# Minibinder edits against a GYD domain protein

The binder covers a mostly helical surface of a GYD domain superfamily protein from the Terrabacteria group. One target helix runs through the site, presenting a leucine and several small side chains among basic residues, with a loop, a strand and a neighboring helix alongside. All structures here are computed, and every effect on binding is a prediction drawn from them, not a measurement.

Target sequence: MTFVTLVRLTTEGAKTIGEGRKRYEAYEKLVNDAGGRVVAAYGLLGEYDIVTVTELPNEKAAARIALAAGSRGTVSTQTLTAIPIKEFYDMAEEAVGAAKAAR

Starting binder, 93 residues: SKEEKLKELMAELKDFIDKLIDKKGLSDEEMVEAVKEFISELMKKYGVTEDEVFDYAEEKAKENGLEAEFKEGYKDDESKILFAAVGLYIAEN

Folding the sequences together gives this model.
Amino acid sequence: MTFVTLVRLTTEGAKTIGEGRKRYEAYEKLVNDAGGRVVAAYGLLGEYDIVTVTELPNEKAAARIALAAGSRGTVSTQTLTAIPIKEFYDMAEEAVGAAKAAR
Amino acid sequence: SKEEKLKELMAELKDFIDKLIDKKGLSDEEMVEAVKEFISELMKKYGVTEDEVFDYAEEKAKENGLEAEFKEGYKDDESKILFAAVGLYIAEN
């Protein structure tokens, strides 16, 4: 399963940004140890500071990693379950067809 | 003994986290806050100190290769203890 994580640095995370690389490497290790991988990761300019795209076995694995990531108090995260865009639109088209047939 | 108390504390924490994760509708921040509050309650219940919880969690996490992550990079003592306890939970699951 694919997850998108939006990350904001807390005041402490920003003050200690020089340690940020080690914290990211620790995060990547947690993902790998859970049987997943980090597909992409970017530093951002704007409201959010980092985004990651991960593959993990299930939603519980993603929740455990989110808990670990937030537990240091250096980041605040929002974890989103992602649907591949083709599948997302296939599901939407099926729902529209079902609604029309039910009329 | 103190070790028995800490084992029981971690067992209750594991059950709480497992149930919390099974719930839908909690944000990442809500989960972090809920676990932080519960650890505080458990320390009071079992009569153990923050240092005792941290030392136990660090020792057990070292058995699972997490040593480097425990020493630095915390906002405060609560986050240090939270990360150590959550780290042990993850290492055992």
């Amino acid at each position: 399963m694919t997850f998108v994580t939006l990350v904001r640095l807390t005041t402490e995370g920003a003050k200690t940004i020089g340690e940020g690389r080690k914290r990211y490497e620790a995060y990547e290790k947690l993902v790998n140890d859970a049987g997943g991988r980090v597909v992409a990761a970017y530093g951002l300019l704007g409201e959010y500071d980092i985004v990651t795209v991960t593959e993990l076995p299930n939603e519980k694995a993603a929740a455990r990693i989110a808990l670990a990531a937030g537990s240091r108090g250096t980041v605040s995260t929002q974890t989103l379950t992602a649907i591949p865009i083709k599948e997302f639109y296939d599901m939407a088209e099926e729902a529209v067809g079902a609604a029309k047939a039910a009329r | 003994s103190k070790e028995e108390k800490l084992k029981e504390l971690m067992a209750e924490l594991k059950d709480f986290i497992d149930k919390l994760i099974d719930k839908k509708g909690l944000s990442d921040e809500e989960m972090v806050e809920a676990v932080k509050e519960f650890i505080s309650e458990l320390m009071k219940k079992y009569g153990v100190t923050e240092d005792e919880v941290f030392d136990y969690a660090e020792e057990k996490a070292k058995e699972n290769g997490l040593e480097a992550e425990f020493k630095e990079g915390y906002k405060d003592d609560e986050s240090k203890i939270l990360f150590a306890a959550v780290g042990l939970y993850i290492a055992e699951n």

At the start, binder I17, V32, V35 and V86 surround target L67, while binder D28 hydrogen bonds to T77 and T79 in the target strand. Each trial edits the best design so far, called the template, and is compared with it.

1. I21→L may leave the binder about as potent at binding the target as the template. In binder helix 1, leucine rests against target K60, A63 and R64 just as isoleucine does, suggesting that either aliphatic shape fits. The edit is not kept.

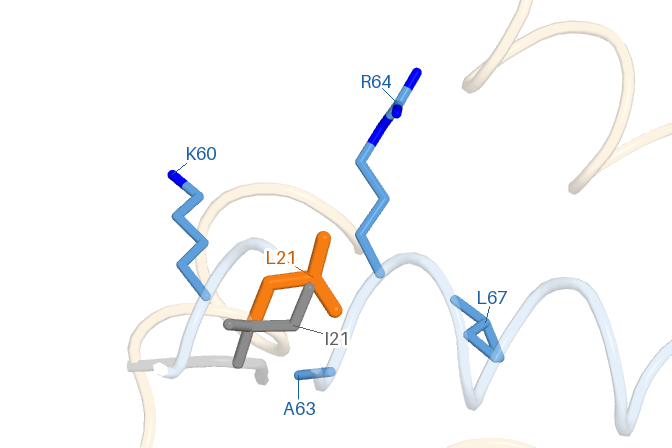
Binder I21→L beside target K60, A63, R64 and L67, with the old side chain gray, the new one orange and target residues blue. Each close-up shows one of several predicted models, with close polar atoms joined by dashes; a bond that most other predictions lack is treated as absent in the text.

2. The E72→L variant is predicted to engage the target more strongly than the template. The glutamate in binder helix 4 lies near the like charge of target E19, whereas leucine meets target K22, R23 and R72. Removing the charge probably relieves repulsion and lowers the cost of shielding this position from water. The variant becomes the template.

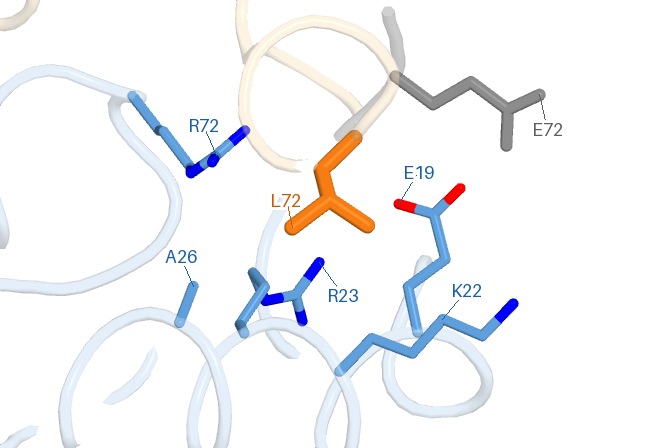
Binder E72→L with target E19, K22, R23 and R72.

3. In the D22→Q + D28→L variant, the binder's modeled hold is far weaker, and no reliable placement on the target emerges. In the template, binder D22 in helix 1 forms a salt bridge with target K60, and binder D28 in helix 2 hydrogen bonds to target T77 and T79. Glutamine lacks the charge and leucine the polar atoms for these roles, so either loss could be responsible. Both edits are dropped.

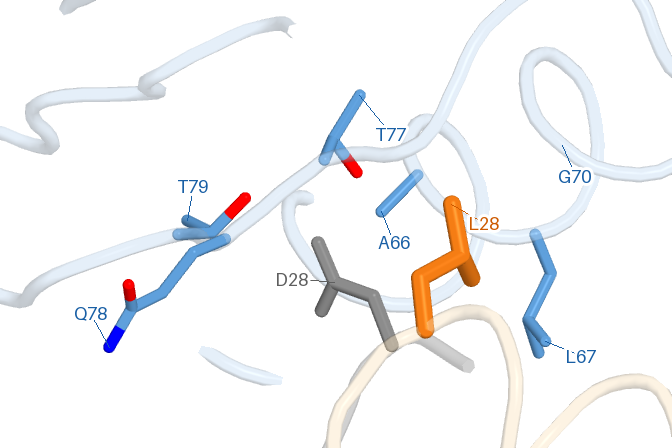
Binder D28→L with target A66, T77, Q78 and T79.

4. E69→F leaves the binder's predicted hold looser than the template's. This helix 4 position keeps its backbone hydrogen bond to target R72, and the ring adds contact with target L30, A68 and R72. Elsewhere, binder I17 and V35 lose target L67 while binder M31 gains it, so the contacts offer no clear explanation. The template stands.

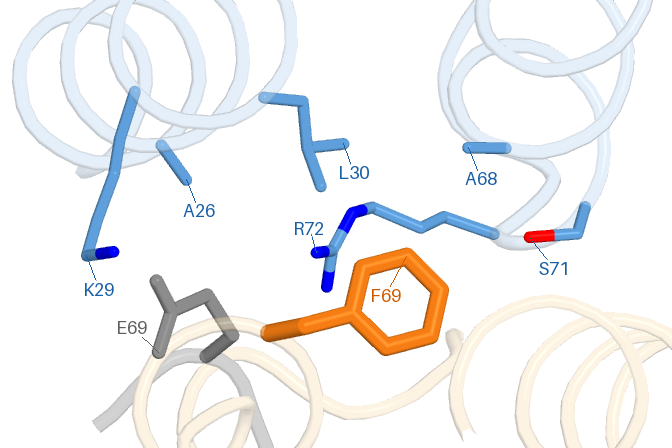
Binder E69→F with target L30, A68 and R72.

5. Introduced into the template, V32→L is computed to tighten binding. Valine in binder helix 2 touches target L67 and G70, and the longer leucine also reaches target S71. Fuller coverage of this shallow patch may outweigh the contacts that binder I17, E29 and V35 lose. The edit is carried forward with E72→L.

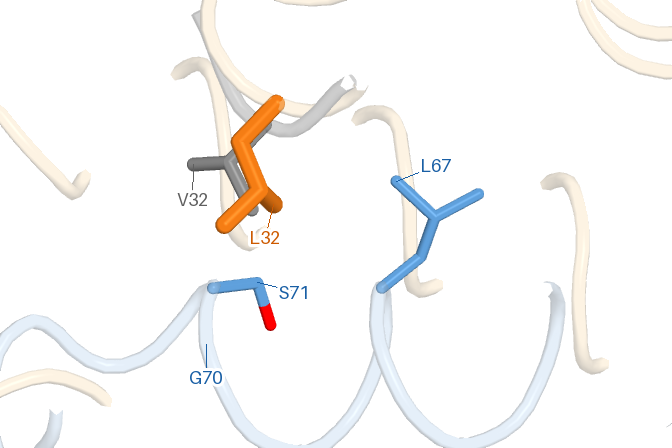
Binder V32→L with target L67, G70 and S71.

6. With I21→K applied, predicted binding is greatly reduced, and the binder has no dependable bound position. The template's isoleucine lies against target K60, A63 and L67. Lysine would bring a positive charge onto this largely nonpolar patch, close to target K60, which likely explains why it fares so differently from leucine. The template keeps I21.

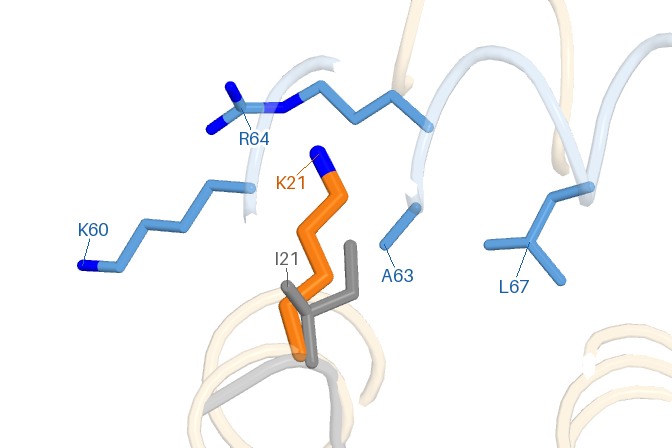
Binder I21→K, laid onto the earlier design's pose, with target K60, A63, R64 and L67.

7. K75→E is expected to leave the binder about as potent at binding as the template. This loop residue trades a salt bridge with target E19 for one with target R23, and now has a like charge near E19. Contact with target E12, T16 and T74 persists, as does the backbone hydrogen bond to target R72, so the sign of the charge seems unimportant. The edit is not adopted.

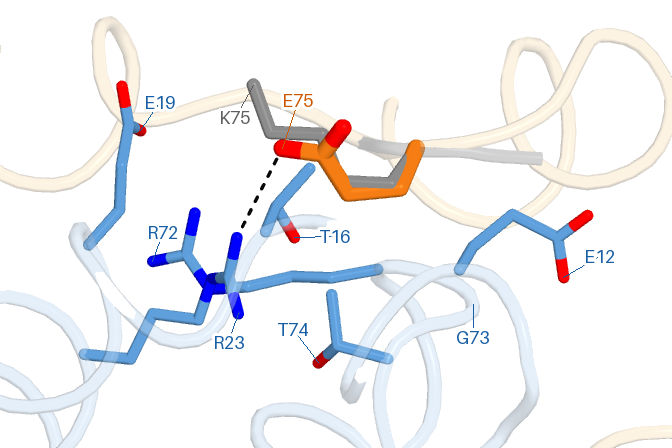
Binder K75→E with target E12, T16, E19, R23 and T74.

8. The L32→M + E69→D variant is modeled as engaging the target less strongly than the template. Methionine keeps target L67 and G70 but loses S71, and the shorter aspartate no longer reaches target A26 and K29. Both positions give up packing, and their effects cannot be separated. Neither edit is kept.

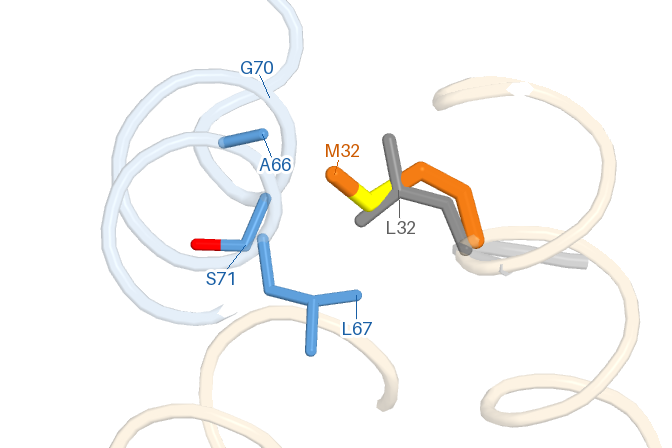
Binder L32→M with target A66, L67, G70 and S71.

9. In the K75→A variant, the binder's computed hold is weaker. Alanine keeps the backbone bond to target R72 and touches target E12 and G73, but gives up target T16, T74 and the salt bridge to E19. In this template, the reach of a longer side chain appears useful. K75 stays.

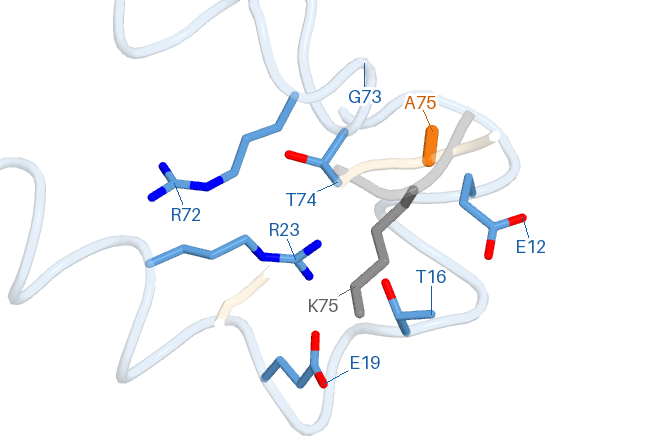
Binder K75→A with target E12, T16, E19, G73 and T74.

10. V86→I leaves the modeled hold looser than the template's. Both side chains, in binder helix 5, contact target L67, A68 and S71, so the added methyl group finds no new partner. Binder K75 also loses target T16, E19 and T74, hinting that extra bulk here shifts the fit elsewhere. The template retains valine.

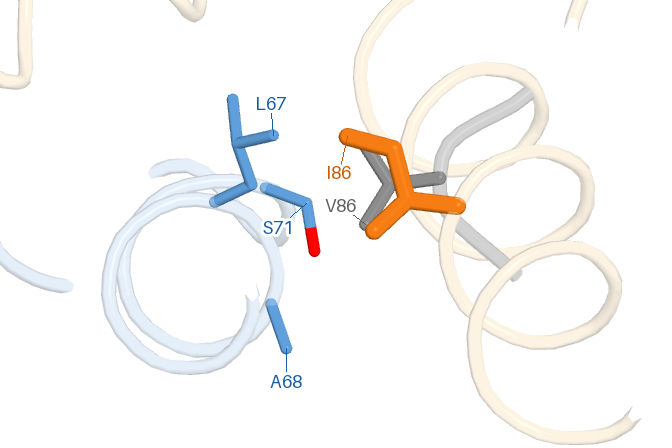
Binder V86→I with target L67, A68 and S71.

11. Built into the template, L32→F + F83→A is predicted to loosen binding greatly. The ring at binder position 32 gains target A66 but loses S71, while alanine in binder helix 5 loses the contact that F83 makes with target R72. Crowding at one site, a gap at the other, or both could account for the decline. The pair is discarded.

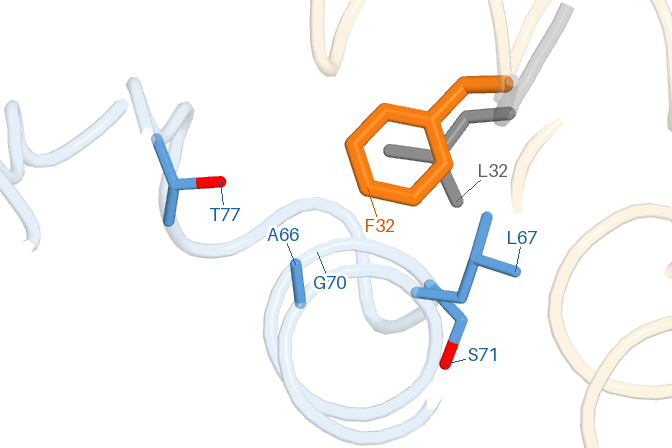
Binder L32→F with target A66, L67, G70 and S71.

12. With K75→R applied, binding is expected to be roughly maintained. Arginine preserves the salt bridge to target E19, the contact with target T16 and T74, and the backbone bond to target R72, though it leaves target E12 and nears the like charge of target R23. Long charged side chains appear interchangeable here. The template is unchanged.

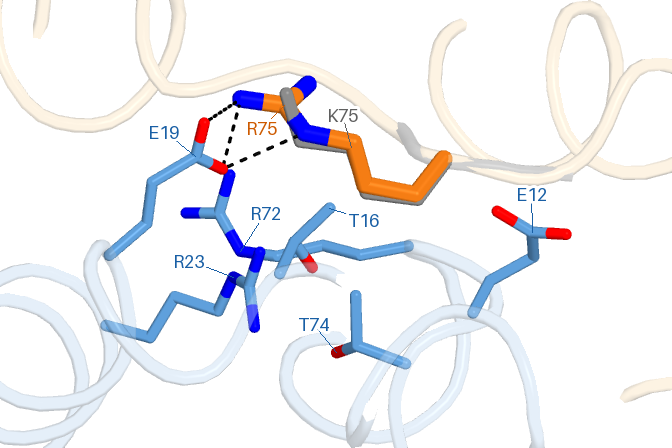
Binder K75→R with target T16, E19, R23 and T74.

13. G73→E is predicted to render the binder far less potent at binding than the template. The binder's loop glycine makes a backbone hydrogen bond to target R72, whereas glutamate makes one to target E19 and brings its charge close to that acid. Repulsion is a plausible cause, as is the loss of a backbone shape that glycine adopts easily. Glycine is retained.

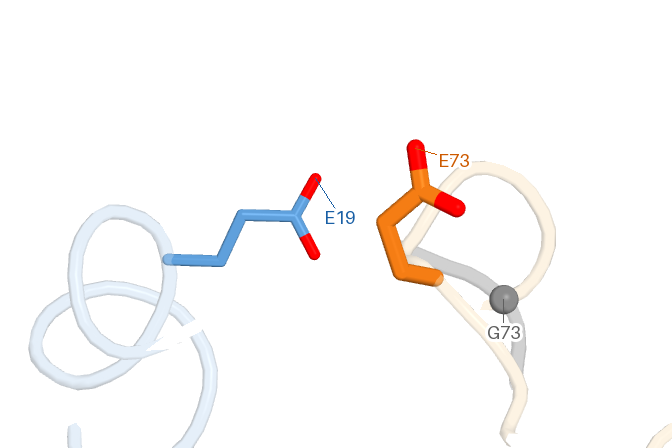
Binder G73→E near target E19, with the old binder laid onto the new pose.

14. The E69→F + K75→A variant is computed to engage the target more strongly than the template. Binder position 69 exchanges target A26 and K29 for the nonpolar L30 and A68, while alanine sits against target E12 and G73. Both keep their backbone bonds to target R72. Each edit alone weakens predicted binding, so the smaller loop residue may let the ring settle, although E69→F was tried singly only before L32 was present. Both edits enter the template.

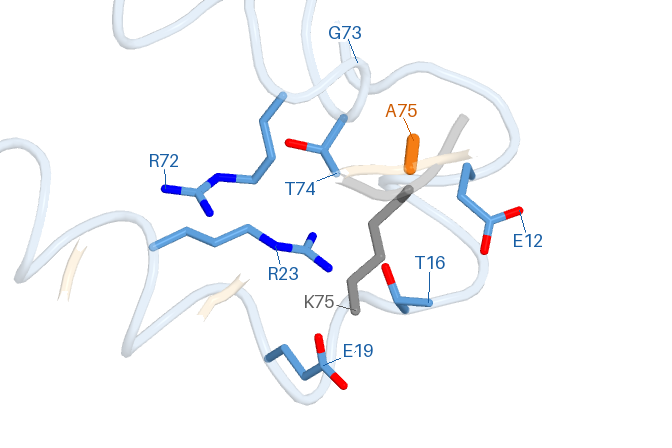
Binder K75→A with target E12, R72, G73 and T74.

15. In the L72→K variant, the binder's predicted hold is weaker. Lysine still touches target K22 but loses target R72, and binder Y89 loses its hydrogen bond to target R64. A positive charge probably sits poorly among target K22, R23 and R72. Leucine remains in the template.

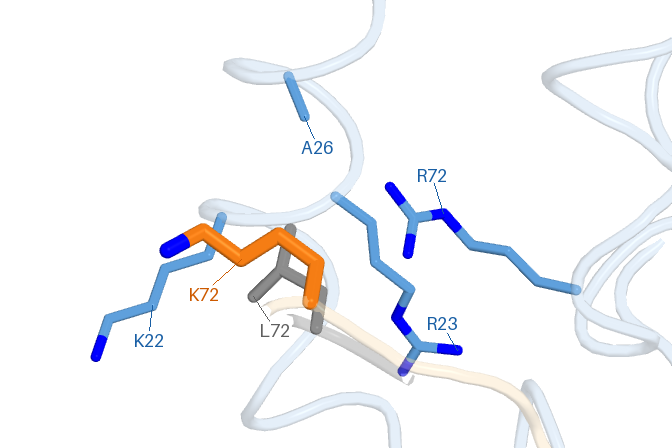
Binder L72→K with target K22, R23, A26 and R72.

16. L72→A leaves the computed hold about as it is in the template. Alanine contacts target K22 and R23, and binder F69 picks up contact with target R72. Since glutamate and lysine both fare worse than leucine, the absence of charge seems to matter more here than size. The edit is not taken up.

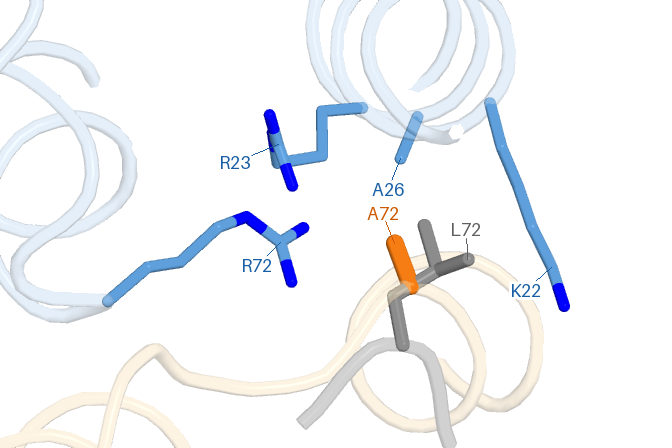
Binder L72→A with target K22, R23, A26 and R72.

17. Placed in the template, A75→L + I90→K sharply loosens modeled binding. Leucine loses target E12 and G73 and the backbone bond to target R72, which it now only grazes. In binder helix 5, lysine gives up isoleucine's contact with target R64 and merely brushes target L30 and A68. A displaced loop or a new charge near the target's arginine could each contribute. Neither edit is carried forward.

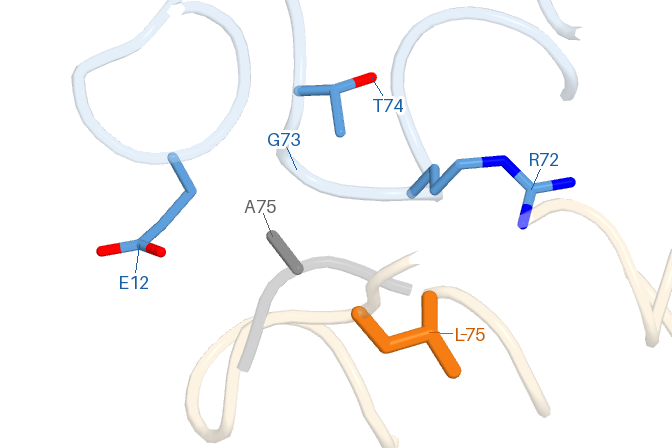
Binder A75→L with target E12, R72, G73 and T74.

18. With F83→S applied, predicted binding is reduced. Serine still contacts target S71 and R72 but offers far less surface than the ring, which probably thins the packing there. Binder I21 also loses target L67, and binder I90 loses target R64. The template keeps F83.

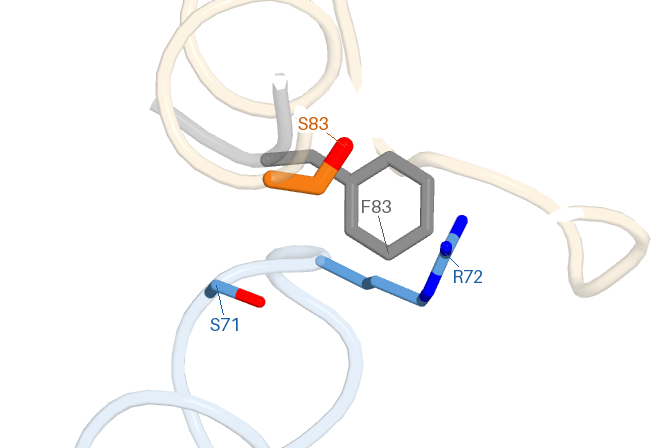
Binder F83→S with target S71 and R72.

The best design overall is the template from trial 14, carrying V32→L + E69→F + E72→L + K75→A. Its predicted binding is far stronger than that of the starting design, and its interface is modeled with confidence.

Final binder: SKEEKLKELMAELKDFIDKLIDKKGLSDEEMLEAVKEFISELMKKYGVTEDEVFDYAEEKAKENGLEAFFKLGYADDESKILFAAVGLYIAEN

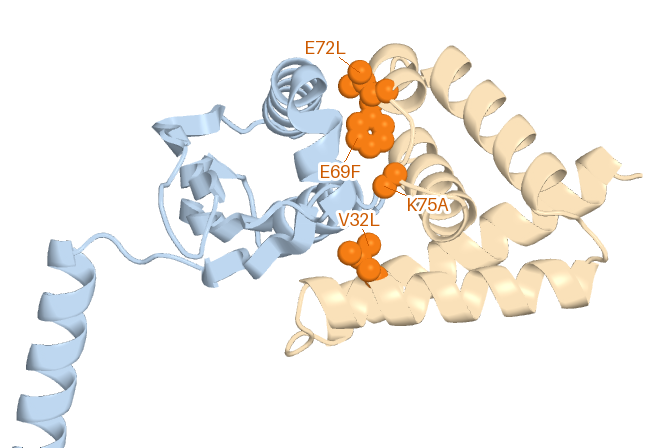
The whole final complex, with the target pale blue, the binder pale orange and side chains that differ from the start as orange spheres.

The predictions favor a binder that covers the target helix from K60 to S71 with closely fitted nonpolar side chains: isoleucine or leucine at binder position 21, leucine at 32 and valine at 86. Binder F83 lies against target S71 and R72, and binder Y89 and I90 against target R64. Binder D28 supplies hydrogen bonds to target T77 and T79 and appears worth keeping, though it is never edited alone.

Around target R72, the predictions favor backbone hydrogen bonds from binder positions 69, 73 and 75, with glycine at 73 and an uncharged leucine or alanine at binder position 72. Binder F69 and A75 are favored as a pair, whereas with glutamate at 69, position 75 does better with a long side chain of either charge. The binder changes to avoid are lysine at 21, either charge at 72, glutamate at 73, a small residue at 83 and extra bulk at 86.